Client: What surface of the target does this minibinder cover?

Consultant: It covers a stretch of beta strands rich in methionine and aromatic side chains, bordered by loops and a helical segment that carry charged residues. The target is a glyoxalase/bleomycin resistance protein/dioxygenase from Chlamydiia.

Client: Here is the target sequence: MNQVVHFEIPVDDMEAAKEFYSIFGWDLIDMPEMGYIGVRTTAVDENRMPKEPGAINGGMMKRTDDVKAPVIAIQVDSVDTFIKKVIANGGKLIMPKVEIPNMGYYAYIADPQGNVLGLWESMR

And here is the starting binder, 85 residues long: SRYSKEEVAAGGARFIKFYEEKYGDKEGPFTKEEIEELKKEVRKNLSDPAVIKALERALDNGKEYGLNSEQLLIMIQIGFIFLLF

How do they fit together?

Consultant: The binder's fourth helix lies along the strands and supplies most of the contacts. Its third helix meets the target between Leu93 and Pro101, and its first helix touches target Glu33 and Met34. All structures here, and all verdicts on binding, are computed rather than measured. Each mutant is built on and compared with the baseline, the best design so far.

Client: What happens with binder Leu67 to Ser and Leu84 to His?

Consultant: Leu67, in the loop before helix 4, rests on target Pro96, while Leu84, at the helix's far end, contacts target Met31 and Met34. Predicted binding is far weaker, and no reliable bound arrangement emerges. Putting polar groups against two nonpolar patches probably hurts, though the edits cannot be judged separately.

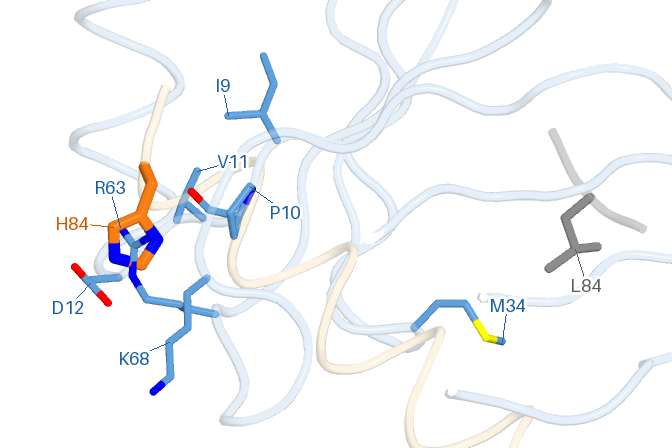
Binder Leu84 to His, overlaid on the baseline pose, with the old side chain gray, the new one orange and target residues, including Met34, Arg63 and Lys68, blue. Throughout, dashed lines are the polar contacts of just the one model drawn; only those that persist from model to model count as bonds in the text.

Client: And Tyr65 to Val with Gln77 to Met?

Consultant: Tyr65 in helix 3 lies against target Leu93 and Pro96, and Gln77 in helix 4 hydrogen bonds to the backbone of target Met34. This mutant ranks far lower and cannot be placed with confidence. Valine has less reach than tyrosine and methionine lacks glutamine's amide, so either edit could be responsible.

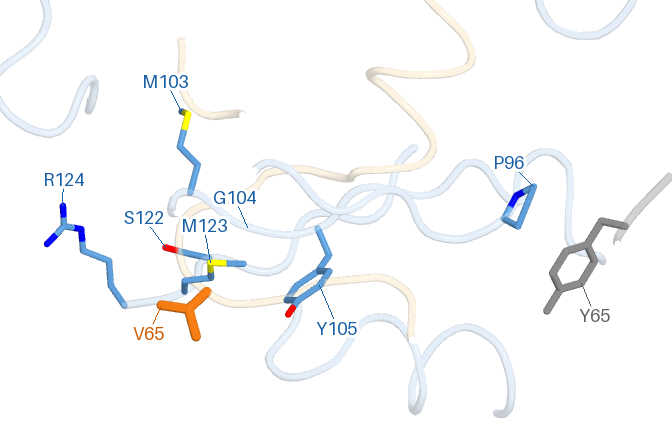
Binder Tyr65 to Val, overlaid on the baseline pose, with target residues including Pro96, Met103 and Tyr105.

Client: What about Asn61 to Ala with Gly79 to Phe?

Consultant: Asn61 in helix 3 hydrogen bonds to the backbone of target Lys97, and Gly79 in helix 4 only grazes target Val98 and Ile100. Computed binding goes up sharply, and both edits enter the baseline. Phe79 settles against target Val98 and Pro101, while Ala61 just brushes Pro96. Binder Tyr65 and Glu70 gain hydrogen bonds to the target backbone, though some packing is lost elsewhere. The ring plausibly fills an empty nonpolar space, but this pair alone cannot assign the credit.

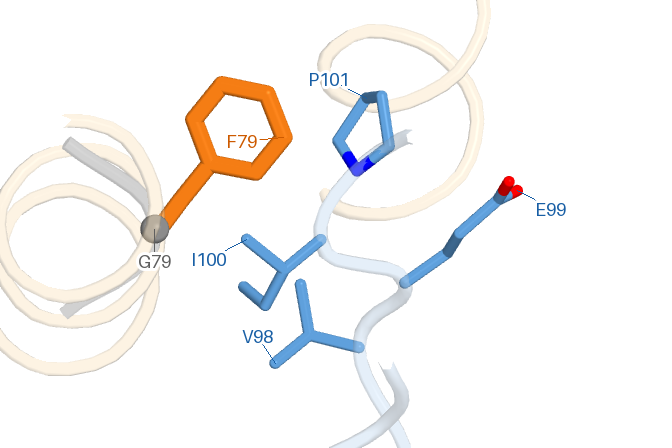
Binder Gly79 to Phe, with target Val98, Glu99, Ile100 and Pro101.

Client: How does Phe79 to Trp fare?

Consultant: Phe79 sits on target Val98 and Pro101. Replacing it is predicted to weaken binding greatly. Tryptophan keeps those partners, adds Ile100 and hydrogen bonds to the backbone of Glu99, so its own contacts do not explain the drop. Binder Ala54 and Met75 lose contact with target Glu99 and Pro96, respectively, which may mean the larger ring displaces its neighbours.

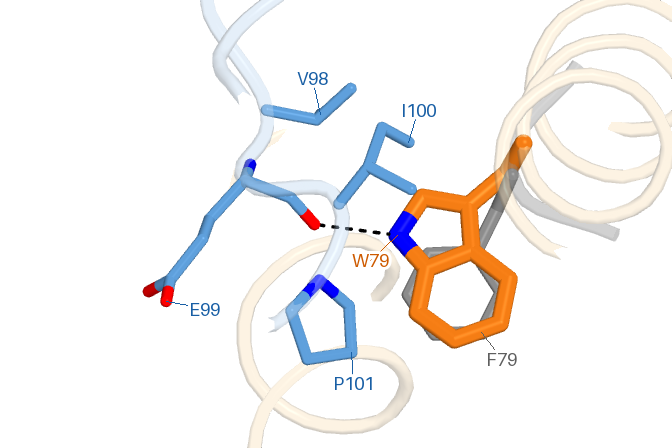
Binder Phe79 to Trp, with target Val98 through Pro101.

Client: What of Ala9 to Leu with Gln71 to Asn?

Consultant: Ala9 in helix 1 scarcely reaches target Met34, while Gln71 in helix 4 hydrogen bonds to target Asp66. The pair ranks far lower, with no dependable model of the complex. Leucine might crowd the first helix, or the shorter asparagine might fall short of Asp66.

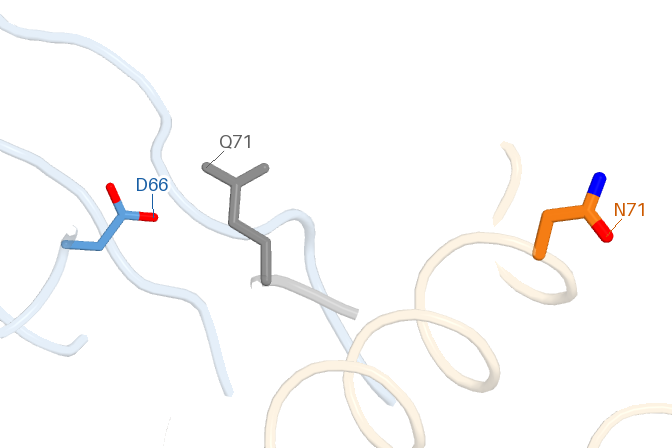
Binder Gln71 to Asn, overlaid on the baseline pose, with target Asp66.

Client: And Gln77 to Tyr by itself?

Consultant: In this baseline, Gln77 lightly touches target Met34 and Gly35. Computed binding goes down steeply. Tyrosine only skims Met34, and the hydrogen bonds from binder Tyr65 to target Leu93 and from binder Gln71 to target Asp66 disappear. The bulky ring may shift the binder while adding little contact of its own.

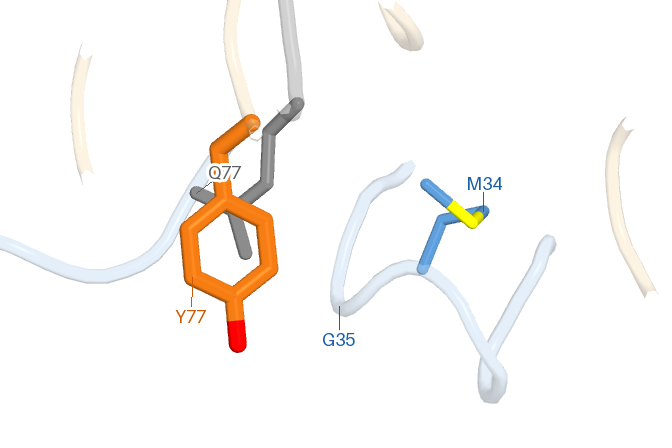
Binder Gln77 to Tyr, with target Met34 and Gly35.

Client: What does Ala13 to Leu do?

Consultant: Ala13 in helix 1 sits against target Glu33. The edit is predicted to weaken binding severely, leaving the binder's placement uncertain. The likely reading is that this spot has room for a methyl group and little more.

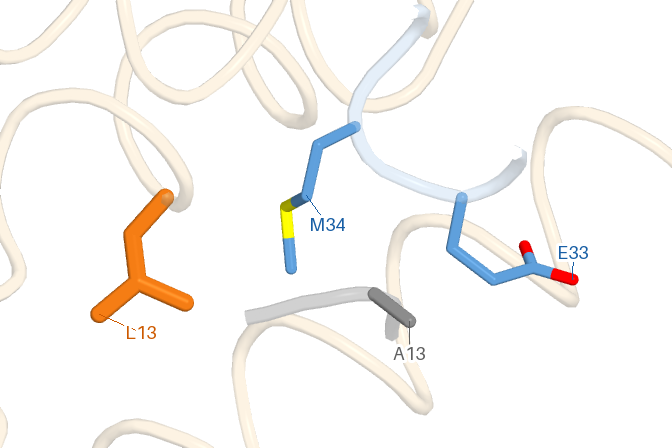
Binder Ala13 to Leu, overlaid on the baseline pose, with target Glu33 and Met34.

Client: How about Glu70 to Leu with Phe79 to Tyr?

Consultant: Glu70 in helix 4 contacts target Thr64 and Asp65, hydrogen bonding to the latter's backbone despite their shared negative charge. Phe79 covers target Val98 and Pro101. Predicted binding is much weaker, and no trustworthy pose results. Leucine removes the like charge but cannot make a side-chain hydrogen bond, and tyrosine brings a hydroxyl to a nonpolar patch. Either could be costly.

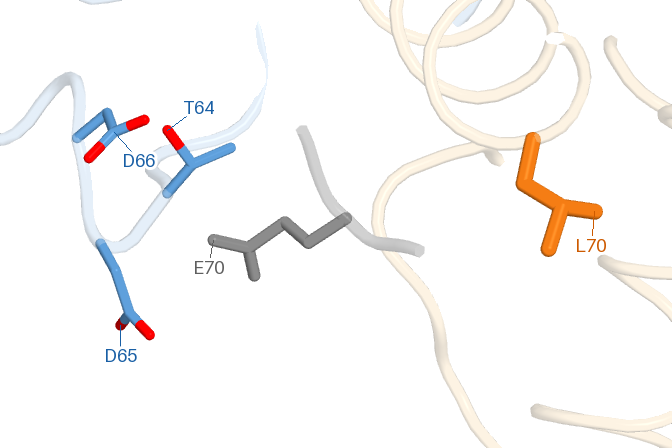
Binder Glu70 to Leu, overlaid on the baseline pose, with target Thr64, Asp65 and Asp66.

Client: What about Ile74 to Phe with Ile78 to Val?

Consultant: Both are in helix 4, where Ile74 touches target Thr64 and Ile78 lies against target Tyr106 and Tyr108. The mutant ranks about level, and neither edit is kept. Phe74 reaches target Met61, Val67, Met95 and Tyr108, while Val78 holds only Tyr106. A gain at one position may offset a loss at the other, or both edits may be neutral.

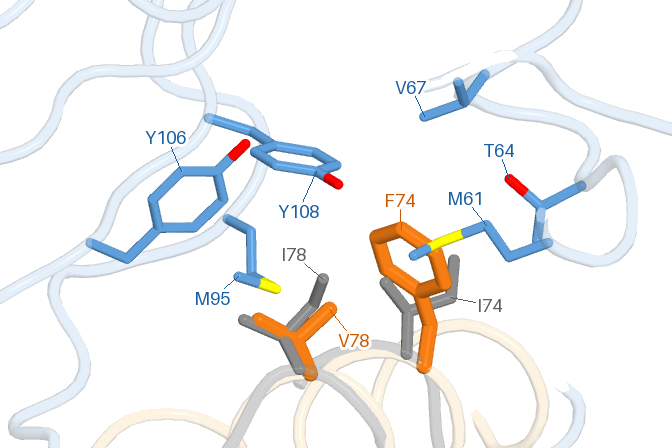
Binder Ile74 to Phe and Ile78 to Val, with target residues including Met61, Thr64, Tyr106 and Tyr108.

Client: And Met75 to Phe with Leu83 to Ile?

Consultant: From helix 4, Met75 spans target Met95, Pro96 and Val98, and Leu83 leans on target Ile100. Computed binding drops a long way. Phe75 keeps the same partners, while Ile83 trades Ile100 for Pro101 and makes a backbone hydrogen bond to target Arg48. These contacts offer no clear explanation, although a rigid ring may fit less well than flexible methionine, and isoleucine suits helices less than leucine does.

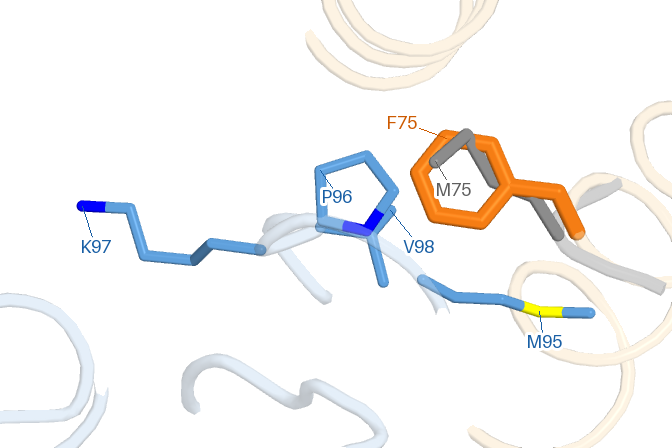
Binder Met75 to Phe, with target Met95 through Val98.

Client: What happens with Phe82 to Val?

Consultant: Phe82, late in helix 4, nestles among target His6, Ile100, Tyr106 and Trp120. Predicted binding is weaker. Valine retains Ile100 and Trp120, and its backbone hydrogen bonds to target Arg48, but it no longer reaches His6 or Tyr106. This largely aromatic pocket seems to need a full ring to fill it.

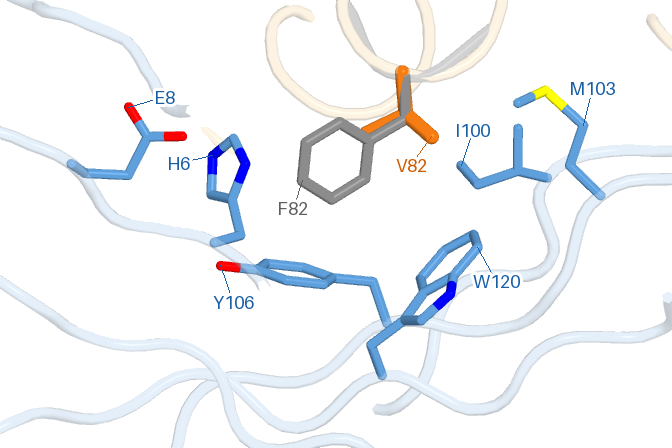
Binder Phe82 to Val, with target residues including His6, Ile100, Tyr106 and Trp120.

Client: And Ala61 to Val?

Consultant: Ala61 makes only glancing contact with target Pro96. Computed binding is essentially unchanged, so alanine stays. Valine meets Pro96 more fully, while binder Ala54 loses contact with target Glu99. The position appears to accept either small nonpolar residue.

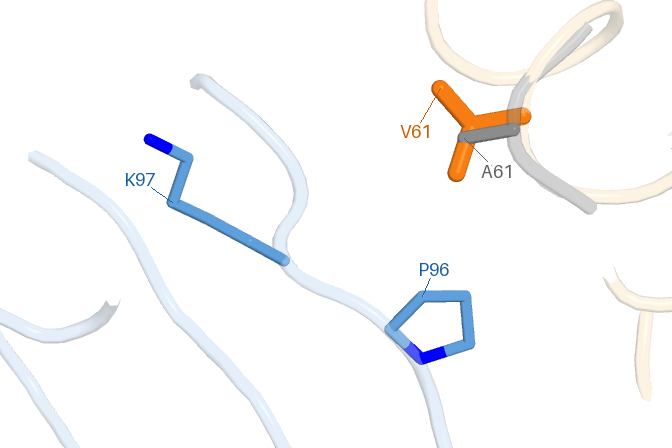
Binder Ala61 to Val, with target Pro96 and Lys97.

Client: What does Phe79 to Gly do?

Consultant: It removes the ring from target Val98 and Pro101 while leaving binder Ala61 in place. The mutant ranks far lower. Glycine hardly reaches target Ile100, and binder Phe82 loses its contact with target His6. This separates the earlier pair of edits: Ala61 cannot sustain the predicted gain without Phe79, probably because the ring covers that nonpolar patch.

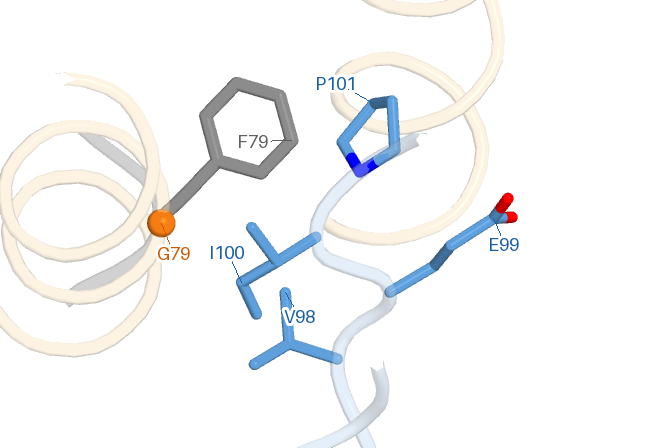
Binder Phe79 to Gly, with target Val98 through Pro101.

Client: How does Leu84 to Phe fare?

Consultant: In the baseline, Leu84 rests against target Met31. The edit is predicted to weaken binding. Phenylalanine touches the same methionine and gains no new partner, so the contacts leave the decline unexplained.

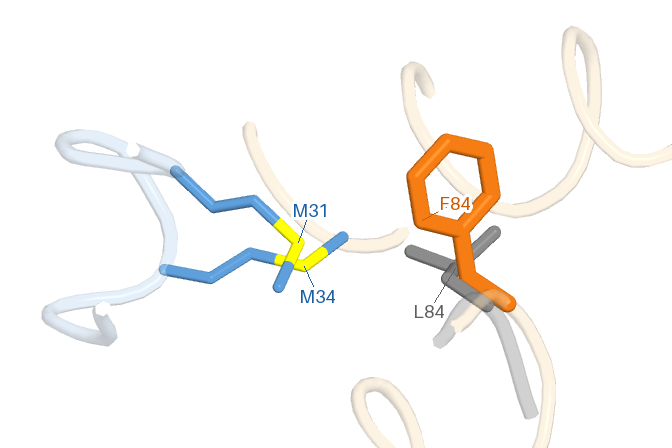
Binder Leu84 to Phe, with target Met31 and Met34.

Client: And Leu83 to Tyr?

Consultant: Leu83 contacts target Ile100. Computed binding goes down heavily, and the binder has no convincing position on the target. A long ring with a polar tip may not fit where leucine does.

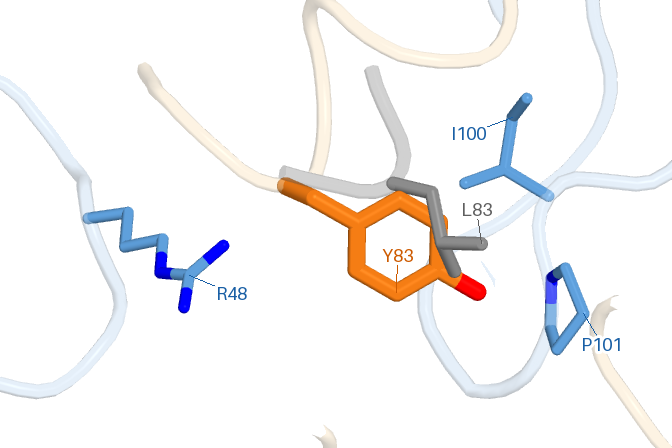
Binder Leu83 to Tyr, with target Arg48, Ile100 and Pro101.

Client: What if Ala13 to Leu and Leu83 to Tyr come together?

Consultant: Ala13 meets target Glu33, and Leu83 meets target Ile100. Again the mutant ranks far lower and yields no reliable complex. Each edit is unfavorable alone, and nothing suggests that one compensates for the other.

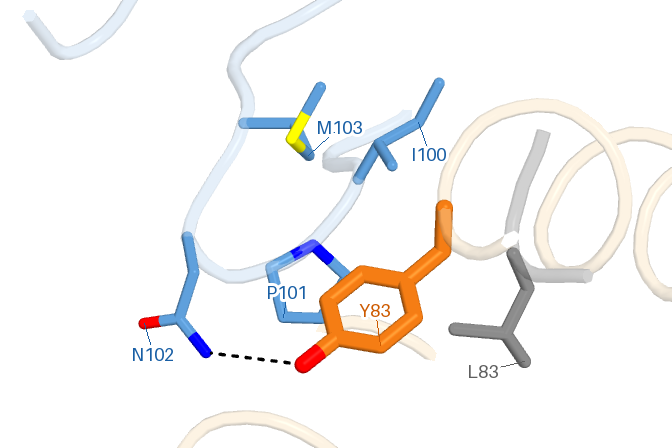
Binder Leu83 to Tyr, with target Ile100, Pro101, Asn102 and Met103.

Client: What about Ile74 to Arg?

Consultant: Ile74 touches target Thr64. This edit is predicted to strengthen binding and joins the baseline. Arginine stretches along target Met61 and Tyr108, hydrogen bonding to Tyr108 and to the backbone of target Lys62, and binder Ile78 regains contact with target Met95. Its long stem apparently supplies packing while its charged tip finds polar partners. Phenylalanine also reaches Met61 and Tyr108 but cannot make those bonds, though its pairing with Val78 clouds the comparison.

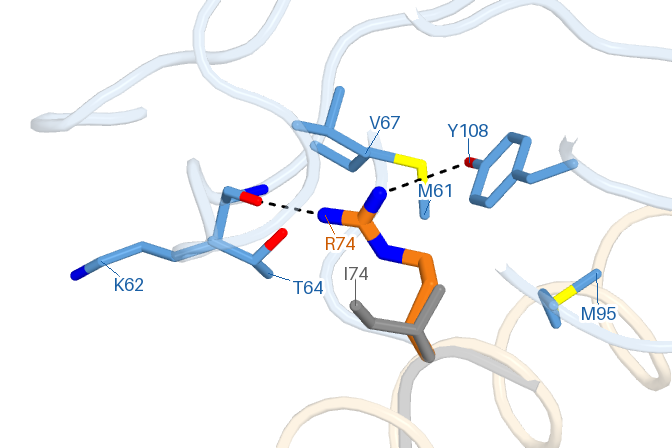
Binder Ile74 to Arg, with target residues including Met61, Lys62, Thr64 and Tyr108.

Client: Which design is best overall?

Consultant: The one carrying Asn61 to Ala, Ile74 to Arg and Gly79 to Phe. It ranks far higher than the start, and its interface is predicted with confidence.

Its sequence is: SRYSKEEVAAGGARFIKFYEEKYGDKEGPFTKEEIEELKKEVRKNLSDPAVIKALERALDAGKEYGLNSEQLLRMIQIFFIFLLF

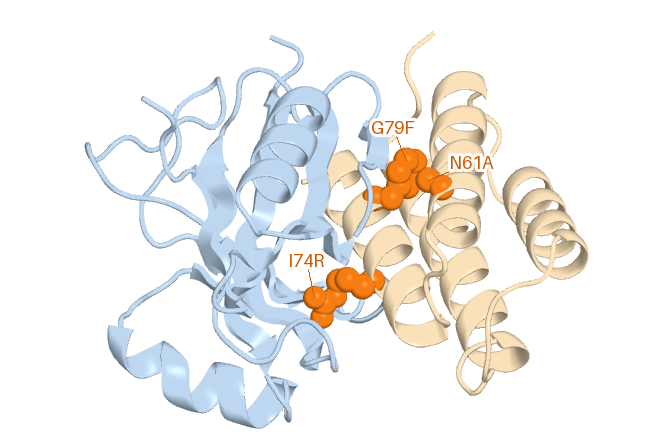
The whole final complex, with the target pale blue, the binder pale orange, and binder Ala61, Arg74 and Phe79 as orange spheres.

Client: So what does this target want from a binder?

Consultant: The predictions favor a mostly nonpolar helix fitted closely to the strands. The clearest preferences are binder Phe79 over target Val98 and Pro101, binder Phe82 among target His6, Ile100, Tyr106 and Trp120, and binder Arg74 bonding to target Tyr108 and the Lys62 backbone. They also favor leucine at binder positions 83 and 84, alanine at 13 and glutamine at 77, while 61 takes alanine or valine.

Binder Tyr65, Leu67, Met75 and Ile78 add packing, and Glu70 and Gln71 hydrogen bond to the target's acidic loop. These look worth keeping, though the evidence comes only from paired edits.

The predictions argue against shrinking binder Phe79 or Phe82, and against extra bulk in the form of leucine at 13, tyrosine at 77 or 83, tryptophan at 79 or phenylalanine at 84. They favor side chains that match the available space, even when a larger one would touch more of the target.